Interviewer: The target is an archaeal peptidyl-tRNA hydrolase: MKQAIVVRKDLKMKCGKIAGQVAHASLISYREQVKKDNDKAWCWVFRNQPKIVLKVRSEEEIKSVESKCKKLGVNCALVHDAGKTQIEPNTLTAIGIGPDEDDIIDSIVEDLKLL

The starting nanobody, numbered sequentially along its chain, is: DVQLVESGGGLVQAGGSLRLSCAASGFTIPKYIVYWGRQAPGKGREWVSGINQQLGLIAYASSVKGRFTISRDNAKNTLYLQMNNLKPEDTALYYCVKVDQYWSGSRRGYRSYDYWGQGTQVTVSS

Predicted starting complex, target first:
Amino acid sequence: MKQAIVVRKDLKMKCGKIAGQVAHASLISYREQVKKDNDKAWCWVFRNQPKIVLKVRSEEEIKSVESKCKKLGVNCALVHDAGKTQIEPNTLTAIGIGPDEDDIIDSIVEDLKLL
Amino acid sequence: DVQLVESGGGLVQAGGSLRLSCAASGFTIPKYIVYWGRQAPGKGREWVSGINQQLGLIAYASSVKGRFTISRDNAKNTLYLQMNNLKPEDTALYYCVKVDQYWSGSRRGYRSYDYWGQGTQVTVSS
Repeated sequence: MKQAIVVRKDLKMKCGKIAGQVAHASLISYREQVKKDNDKAWCWVFRNQPKIVLKVRSEEEIKSVESKCKKLGVNCALVHDAGKTQIEPNTLTAIGIGPDEDDIIDSIVEDLKLL
Repeated sequence: DVQLVESGGGLVQAGGSLRLSCAASGFTIPKYIVYWGRQAPGKGREWVSGINQQLGLIAYASSVKGRFTISRDNAKNTLYLQMNNLKPEDTALYYCVKVDQYWSGSRRGYRSYDYWGQGTQVTVSS
């Protein structure tokens, strides 16, 4: 059981902003998984909530990841920034994936680099 | 070597009690996530109860909540399962399980592996 979070590096957000977007994506993805499959969400919590963070270079790559999740029936959640600092309002910044089985998560993000 | 040795199983009548023990070696129980699993004849493995000390969590499957109590003795490096008000449906091979999680250093990142003991048989007669 693990959760993957994919962030846009092309937006040139500083590390504090990236950390904030990662935290937001993790929480939203978890809350959605609780609604869809509470057993998966609970198993992930009990196992110390393992997370991996990966990077992409465009909005299109985030959308491609989302499409892959939908095709596989895997929970995911898009994150848009409110536009308070550093970037324009309603910018797609990240996607949270799962939590789900390790092999399933890896099959979705295997071509991406860790942050 | 990681070893998990379960004991305390046996034949008991419905409504009875048993206490299972799991003696661990090769690791220190408080540093890891540990749990009891079981497998009834002709069925898959089922999670029963677990401790995650790092998060301060003790959890039970709904089928055993209020009847079973998980505990540990750190000095003996031993995990326990006190089973009260046993039912025929509790008949199973009971396993002690250690959860390993590790960072692979590759794009896979975190991975996990469960180490299972050999089990101890619990048989509940009606």

All structures and outcomes here are computed predictions, untested by experiment.

The binder's Gly50, in CDR2, only grazes target Phe46. What's G50S likely to do to binding?

Designer: Likely enhance it, so this variant becomes the parent sequence. Ser50 rests against Phe46, and the binder's framework Trp47 gains packing on target Asp39, Trp42 and Cys43. A small side chain may help seat this face.

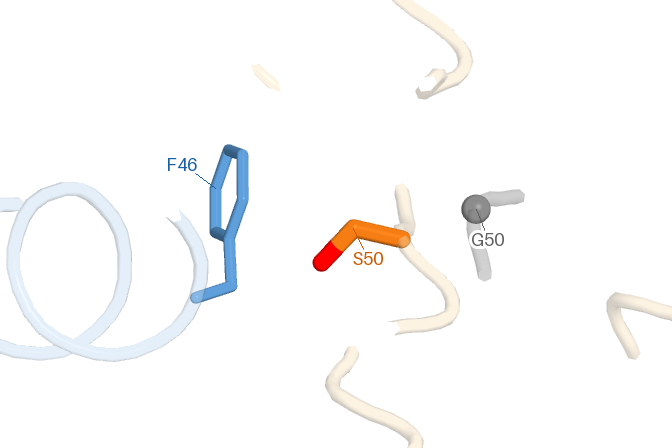
G50S beside target Phe46, with the old side chain gray, the new one orange and target residues blue. Dashes in these pictures mark polar contacts in a single prediction; only those that persist from model to model count as bonds in the text.

Interviewer: Binder Asn52 hydrogen-bonds to target Asn48 and the Phe46 backbone, while binder Gly109 brushes target Ile52 and Leu114. Does N52M/G109I bind more tightly than the parent sequence?

Designer: No, less tightly, by prediction. Met52 lies against Phe46 without either hydrogen bond, and Ile109 hardly reaches target Lys2. The lost bonds may matter, though either edit could be responsible.

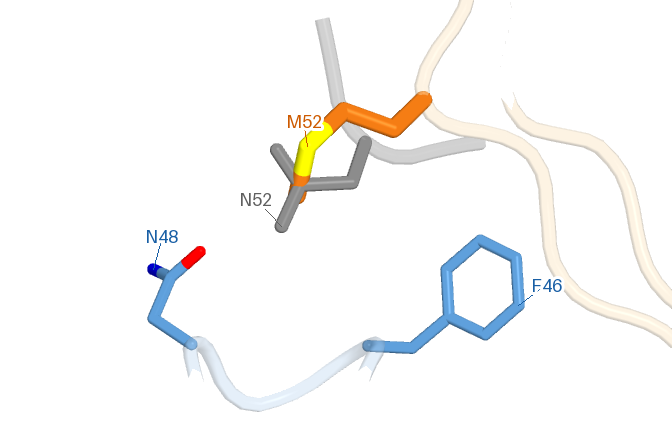
N52M with target Phe46 and Asn48.

Interviewer: Arg107, in the binder's CDR3, skims target Leu114. Verdict on R107I?

Designer: Detrimental, as modelled. Ile107 packs against target Leu54, Val109, Glu110 and Leu114, and its backbone bonds to Lys2. However, binder Tyr110 loses its packing on target Lys2, and binder Ser112 a hydrogen bond to target Asp102, perhaps outweighing the gains.

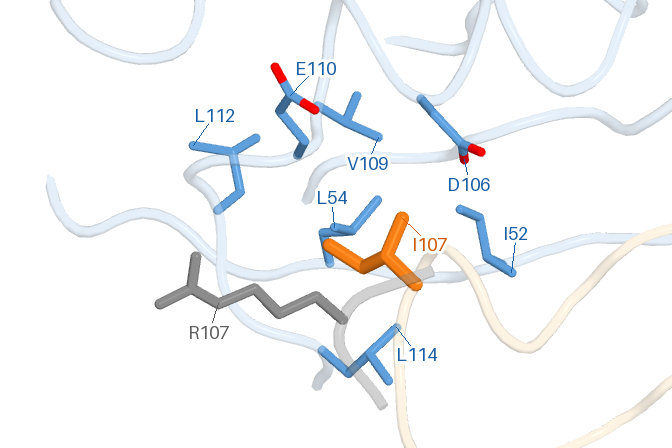
R107I among target Leu54, Val109, Glu110 and Leu114.

Interviewer: Binder Arg111 forms salt bridges with target Asp103 and Asp106, and binder Ser112 hydrogen-bonds to target Asp102. What's R111N/S112K likely to do?

Designer: Likely diminish binding greatly. No reliable pose emerges. Removing arginine from that acidic patch is a plausible cause, but the edits aren't separated.

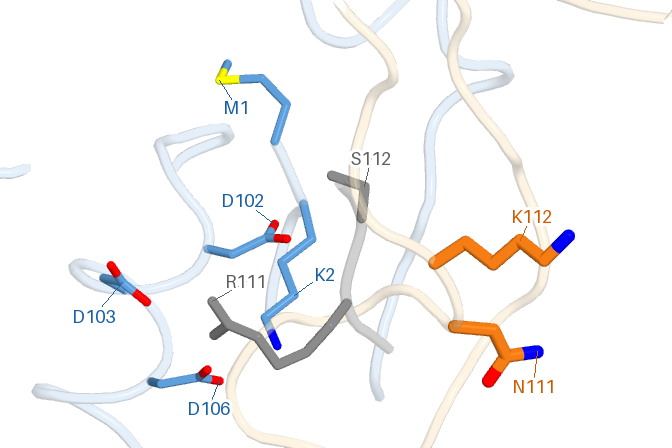
R111N/S112K laid onto the parent sequence's pose, near target Asp102, Asp103 and Asp106.

Interviewer: Ile33, in the binder's CDR1, sits against target Phe46 and Arg47. Does I33W bind more tightly?

Designer: No, it's predicted to bind far less tightly, and the binder can't be placed with confidence. Tryptophan is probably too bulky for this space.

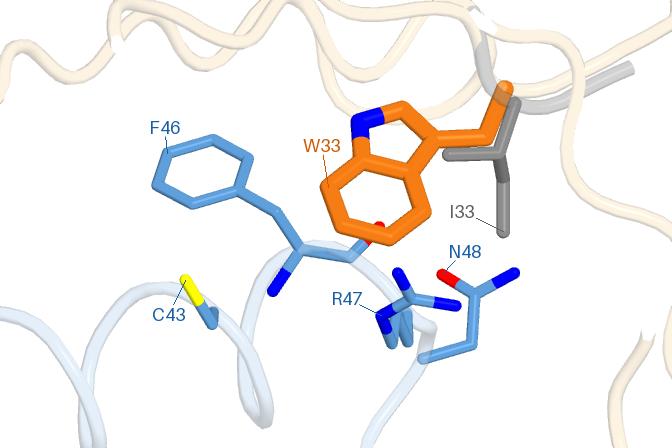
I33W with target Phe46 and Arg47.

Interviewer: Binder Gly105 has only glancing contact with target Leu114. Verdict on G105D?

Designer: Neutral in the predictions, so it isn't kept. Asp105 remains just as peripheral, which may be why the charge is tolerated, although binder Leu57 slips off target Phe46.

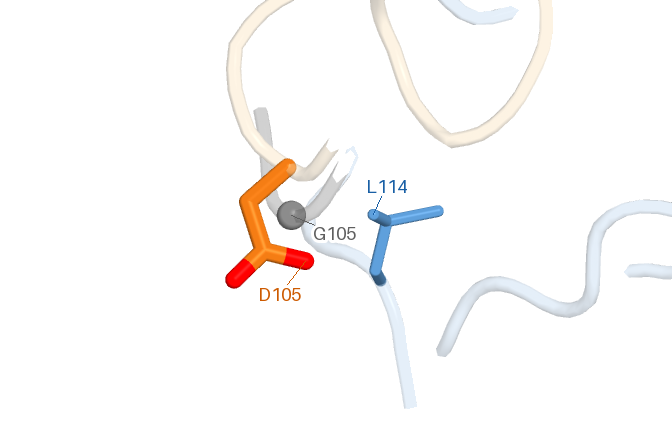
G105D near target Leu114.

Interviewer: Binder Ser112 bonds to target Asp102 through both backbone and side chain. What's S112N likely to do to binding?

Designer: Likely diminish it. Asn112 keeps both bonds, packs against Asp102 and adds a bond to the target's Met1 backbone, so the contacts don't explain the decline.

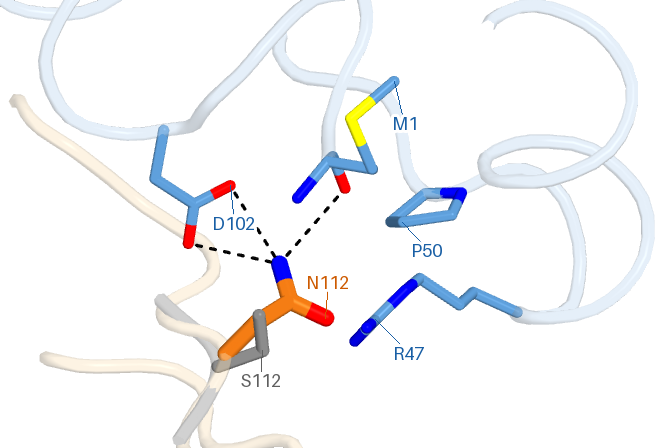
S112N with target Met1 and Asp102.

Interviewer: Binder Gly109 lightly touches target Ile52 and Leu114. Does the G109S variant bind more tightly than the parent sequence?

Designer: No, less tightly, as computed. Ser109 hydrogen-bonds to target Lys2, but despite gains elsewhere, binder Tyr110 stops packing on target Lys2 and Pro50. Glycine may allow a loop shape that seats the tyrosine.

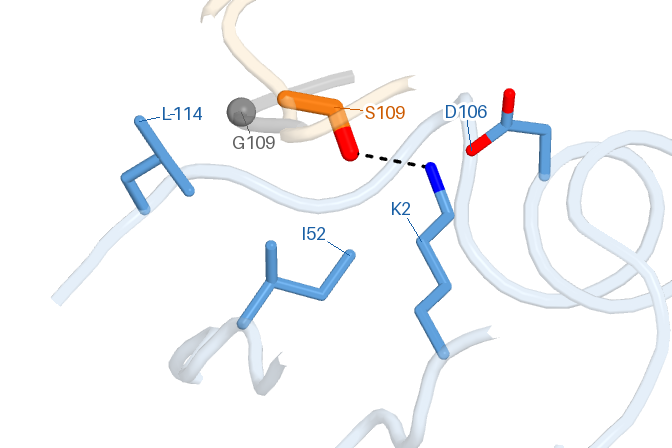
G109S with target Lys2, Ile52 and Leu114.

Interviewer: Leu57, in the binder's CDR2, leans on target Trp42 and Phe46. Verdict on L57H?

Designer: Predicted to be detrimental. His57 makes only faint contact with target Trp42 and Val45. This hydrophobic helix face probably suits leucine better than a polar ring.

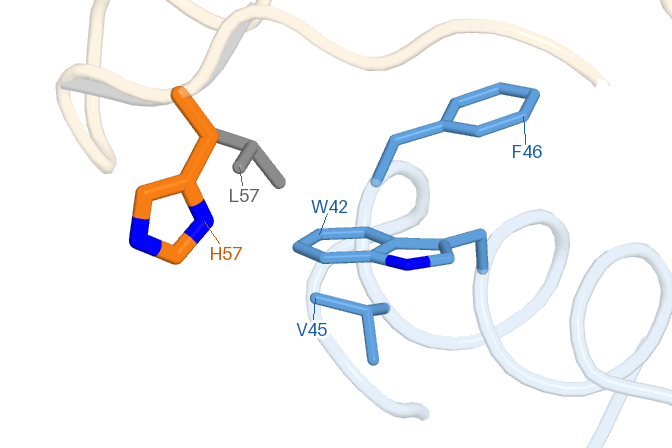
L57H beside target Trp42, Val45 and Phe46.

Interviewer: Binder Tyr110 packs against target Lys2 and Pro50, and its backbone bonds to that lysine. What's Y110Q likely to do?

Designer: Likely weaken binding sharply. Gln110 retains the backbone bond and Pro50 contact but loses the Lys2 packing. Binder Leu57 also leaves target Phe46, and binder Ser112 drops a bond to target Asp102. The aromatic ring may brace the loop against the lysine's long carbon chain.

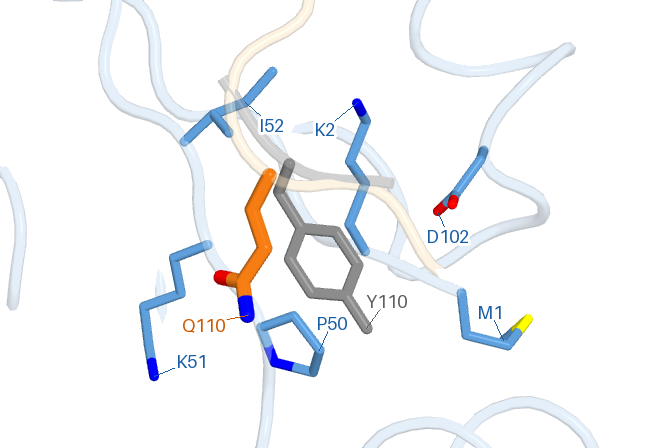
Y110Q with target Lys2, Pro50 and Asp102.

Interviewer: Binder Tyr35 packs on target Phe46 and hydrogen-bonds to target Arg47, which forms a salt bridge with binder Asp114. Does Y35F/D114N bind more tightly?

Designer: No, far less tightly in the model. Phe35 keeps the packing but lacks the bonding hydroxyl, and uncharged Asn114 scarcely meets Arg47. Depriving that arginine of both partners probably explains the drop, with each edit's share unknown.

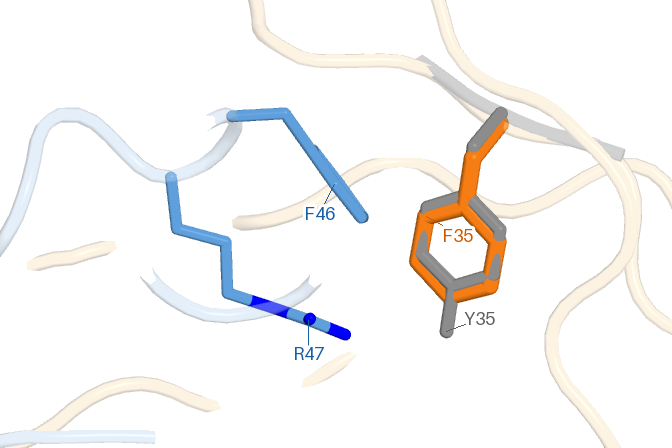
Y35F with target Phe46 and Arg47.

Interviewer: Binder Arg108 has a backbone bond to target Lys2, plus packing and a salt bridge with target Asp106. Verdict on R108P?

Designer: Beneficial, by prediction, and it joins the parent sequence. Pro108 gives up those interactions, merely brushing target Lys2, Ile52 and Asp106, but binder Arg107 gains bonds to the target backbone at Val109 and Glu110. Proline may stiffen CDR3 in a favorable shape.

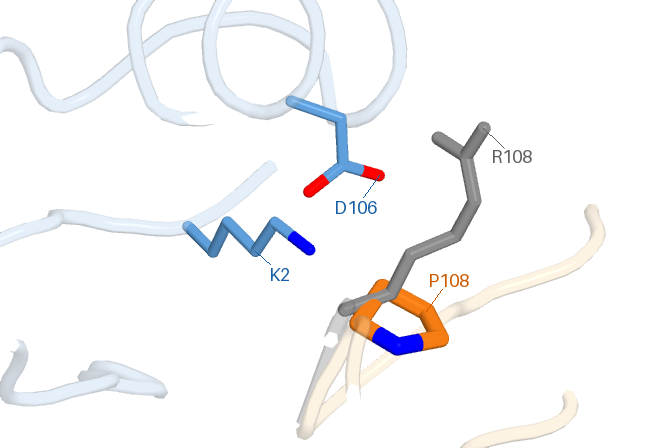
R108P near target Lys2 and Asp106.

Interviewer: Binder Val99 rests on target Arg47, while binder Arg111 packs on target Asp102 and pairs with Asp103 and Asp106. What's V99Y/R111L likely to do to binding?

Designer: Likely diminish it severely, leaving no trustworthy pose. Lost salt bridges, crowding by tyrosine, or both could be responsible.

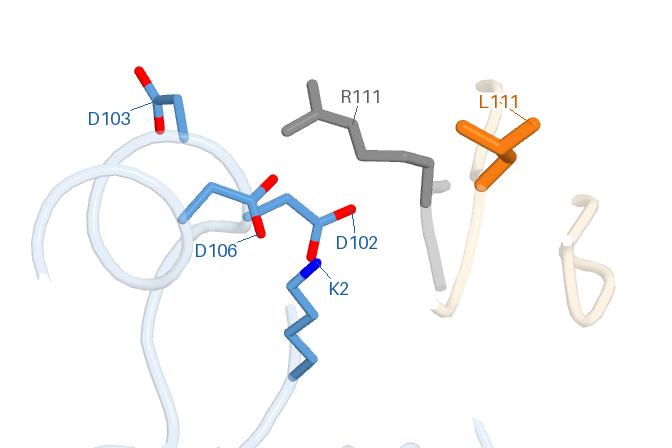
R111L with target Asp102, Asp103 and Asp106.

Interviewer: Binder Leu55 contacts target Asn48. Binder Arg107 bonds to the target backbone at Val109, Glu110 and Leu112, and packs on Glu110 and Leu114. Does L55I/R107M bind more tightly?

Designer: Yes, more tightly, as modelled, and both edits are kept. Ile55 just grazes target Val45 and Asn48, while Met107 nestles among target Ile52, Leu54, Val109 and Leu114. Flexible methionine may fit this hydrophobic patch better than branched isoleucine, though binder Ile55 and Pro108 cloud the comparison with R107I.

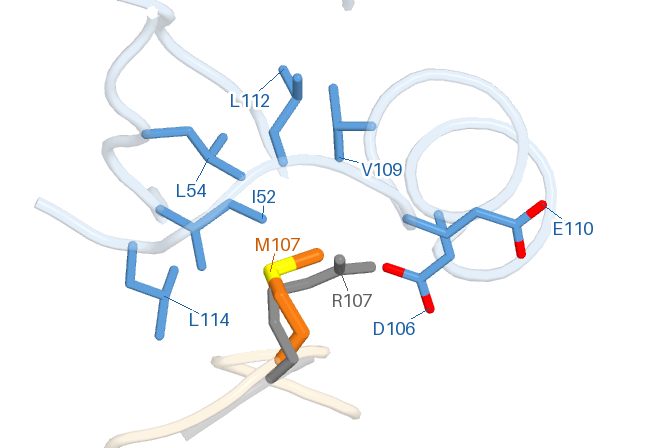
R107M among target Ile52, Leu54, Val109 and Leu114.

Interviewer: Binder Ser50 lies against target Phe46. Verdict on the reversion, S50G?

Designer: Detrimental, the predictions say. Gly50 hardly reaches Phe46, binder Trp47 loses target Asp39 and Cys43, and binder Tyr35 loses its bond to target Arg47. Serine seems to support its neighbors.

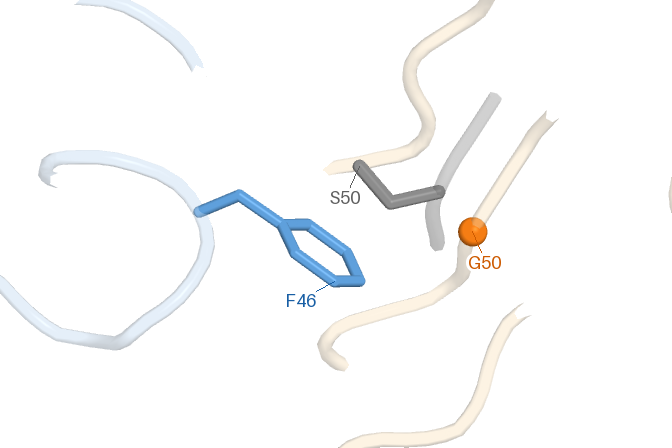
S50G beside target Phe46.

Interviewer: And what's S50I, replacing that same serine against target Phe46, likely to do to binding?

Designer: Likely diminish it. Ile50 still packs there, but binder Ile33 loses that phenylalanine, and binder Trp47 again loses target Asp39 and Cys43. The extra bulk may displace them.

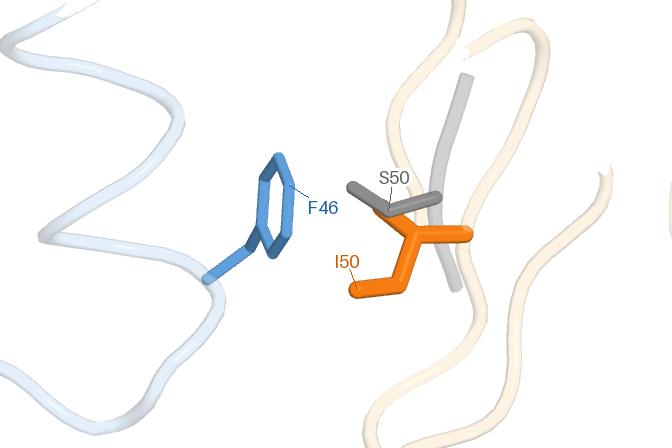
S50I beside target Phe46.

Interviewer: Which design comes out best overall?

Designer: The one carrying G50S/L55I/R107M/P108 in place of the starting residues, that is, G50S/L55I/R107M/R108P. It is predicted to be far better than the start, with a confidently modelled interface: DVQLVESGGGLVQAGGSLRLSCAASGFTIPKYIVYWGRQAPGKGREWVSSINQQIGLIAYASSVKGRFTISRDNAKNTLYLQMNNLKPEDTALYYCVKVDQYWSGSMPGYRSYDYWGQGTQVTVSS

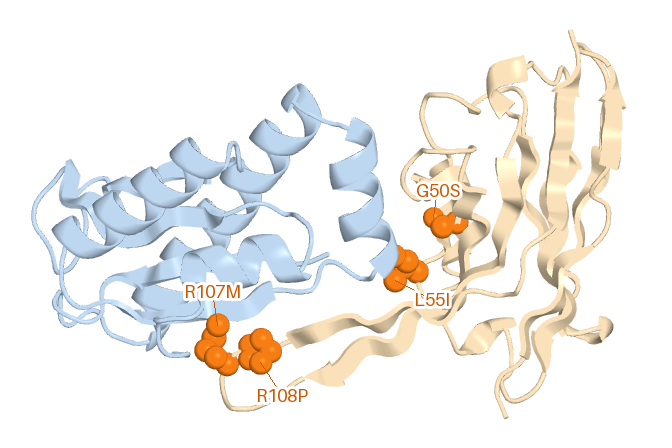
The final complex, with the target pale blue, the binder pale orange and side chains that differ from the start as orange spheres.

Interviewer: What does this target want from a binder?

Designer: Around target Trp42 and Phe46, the predictions favor hydrophobic packing from binder Ile33, Trp47 and Leu57, with a small serine at 50. They favor polar partners alongside: binder Tyr35 and Asp114 for target Arg47, and binder Asn52 for target Asn48.

In CDR3, they favor methionine at 107 for the patch around target Leu54, proline at 108 and glycine at 109, probably for loop shape, and tyrosine at 110 against target Lys2. Binder Arg111 and Ser112 supply positive charge and hydrogen bonds to target Asp102, Asp103 and Asp106.

They disfavor added bulk at binder positions 33 and 50, histidine at 57, glutamine at 110, and variants that strip the salt bridges at 111 or 114. Extra contacts alone don't ensure better predicted binding, especially when neighboring residues lose theirs.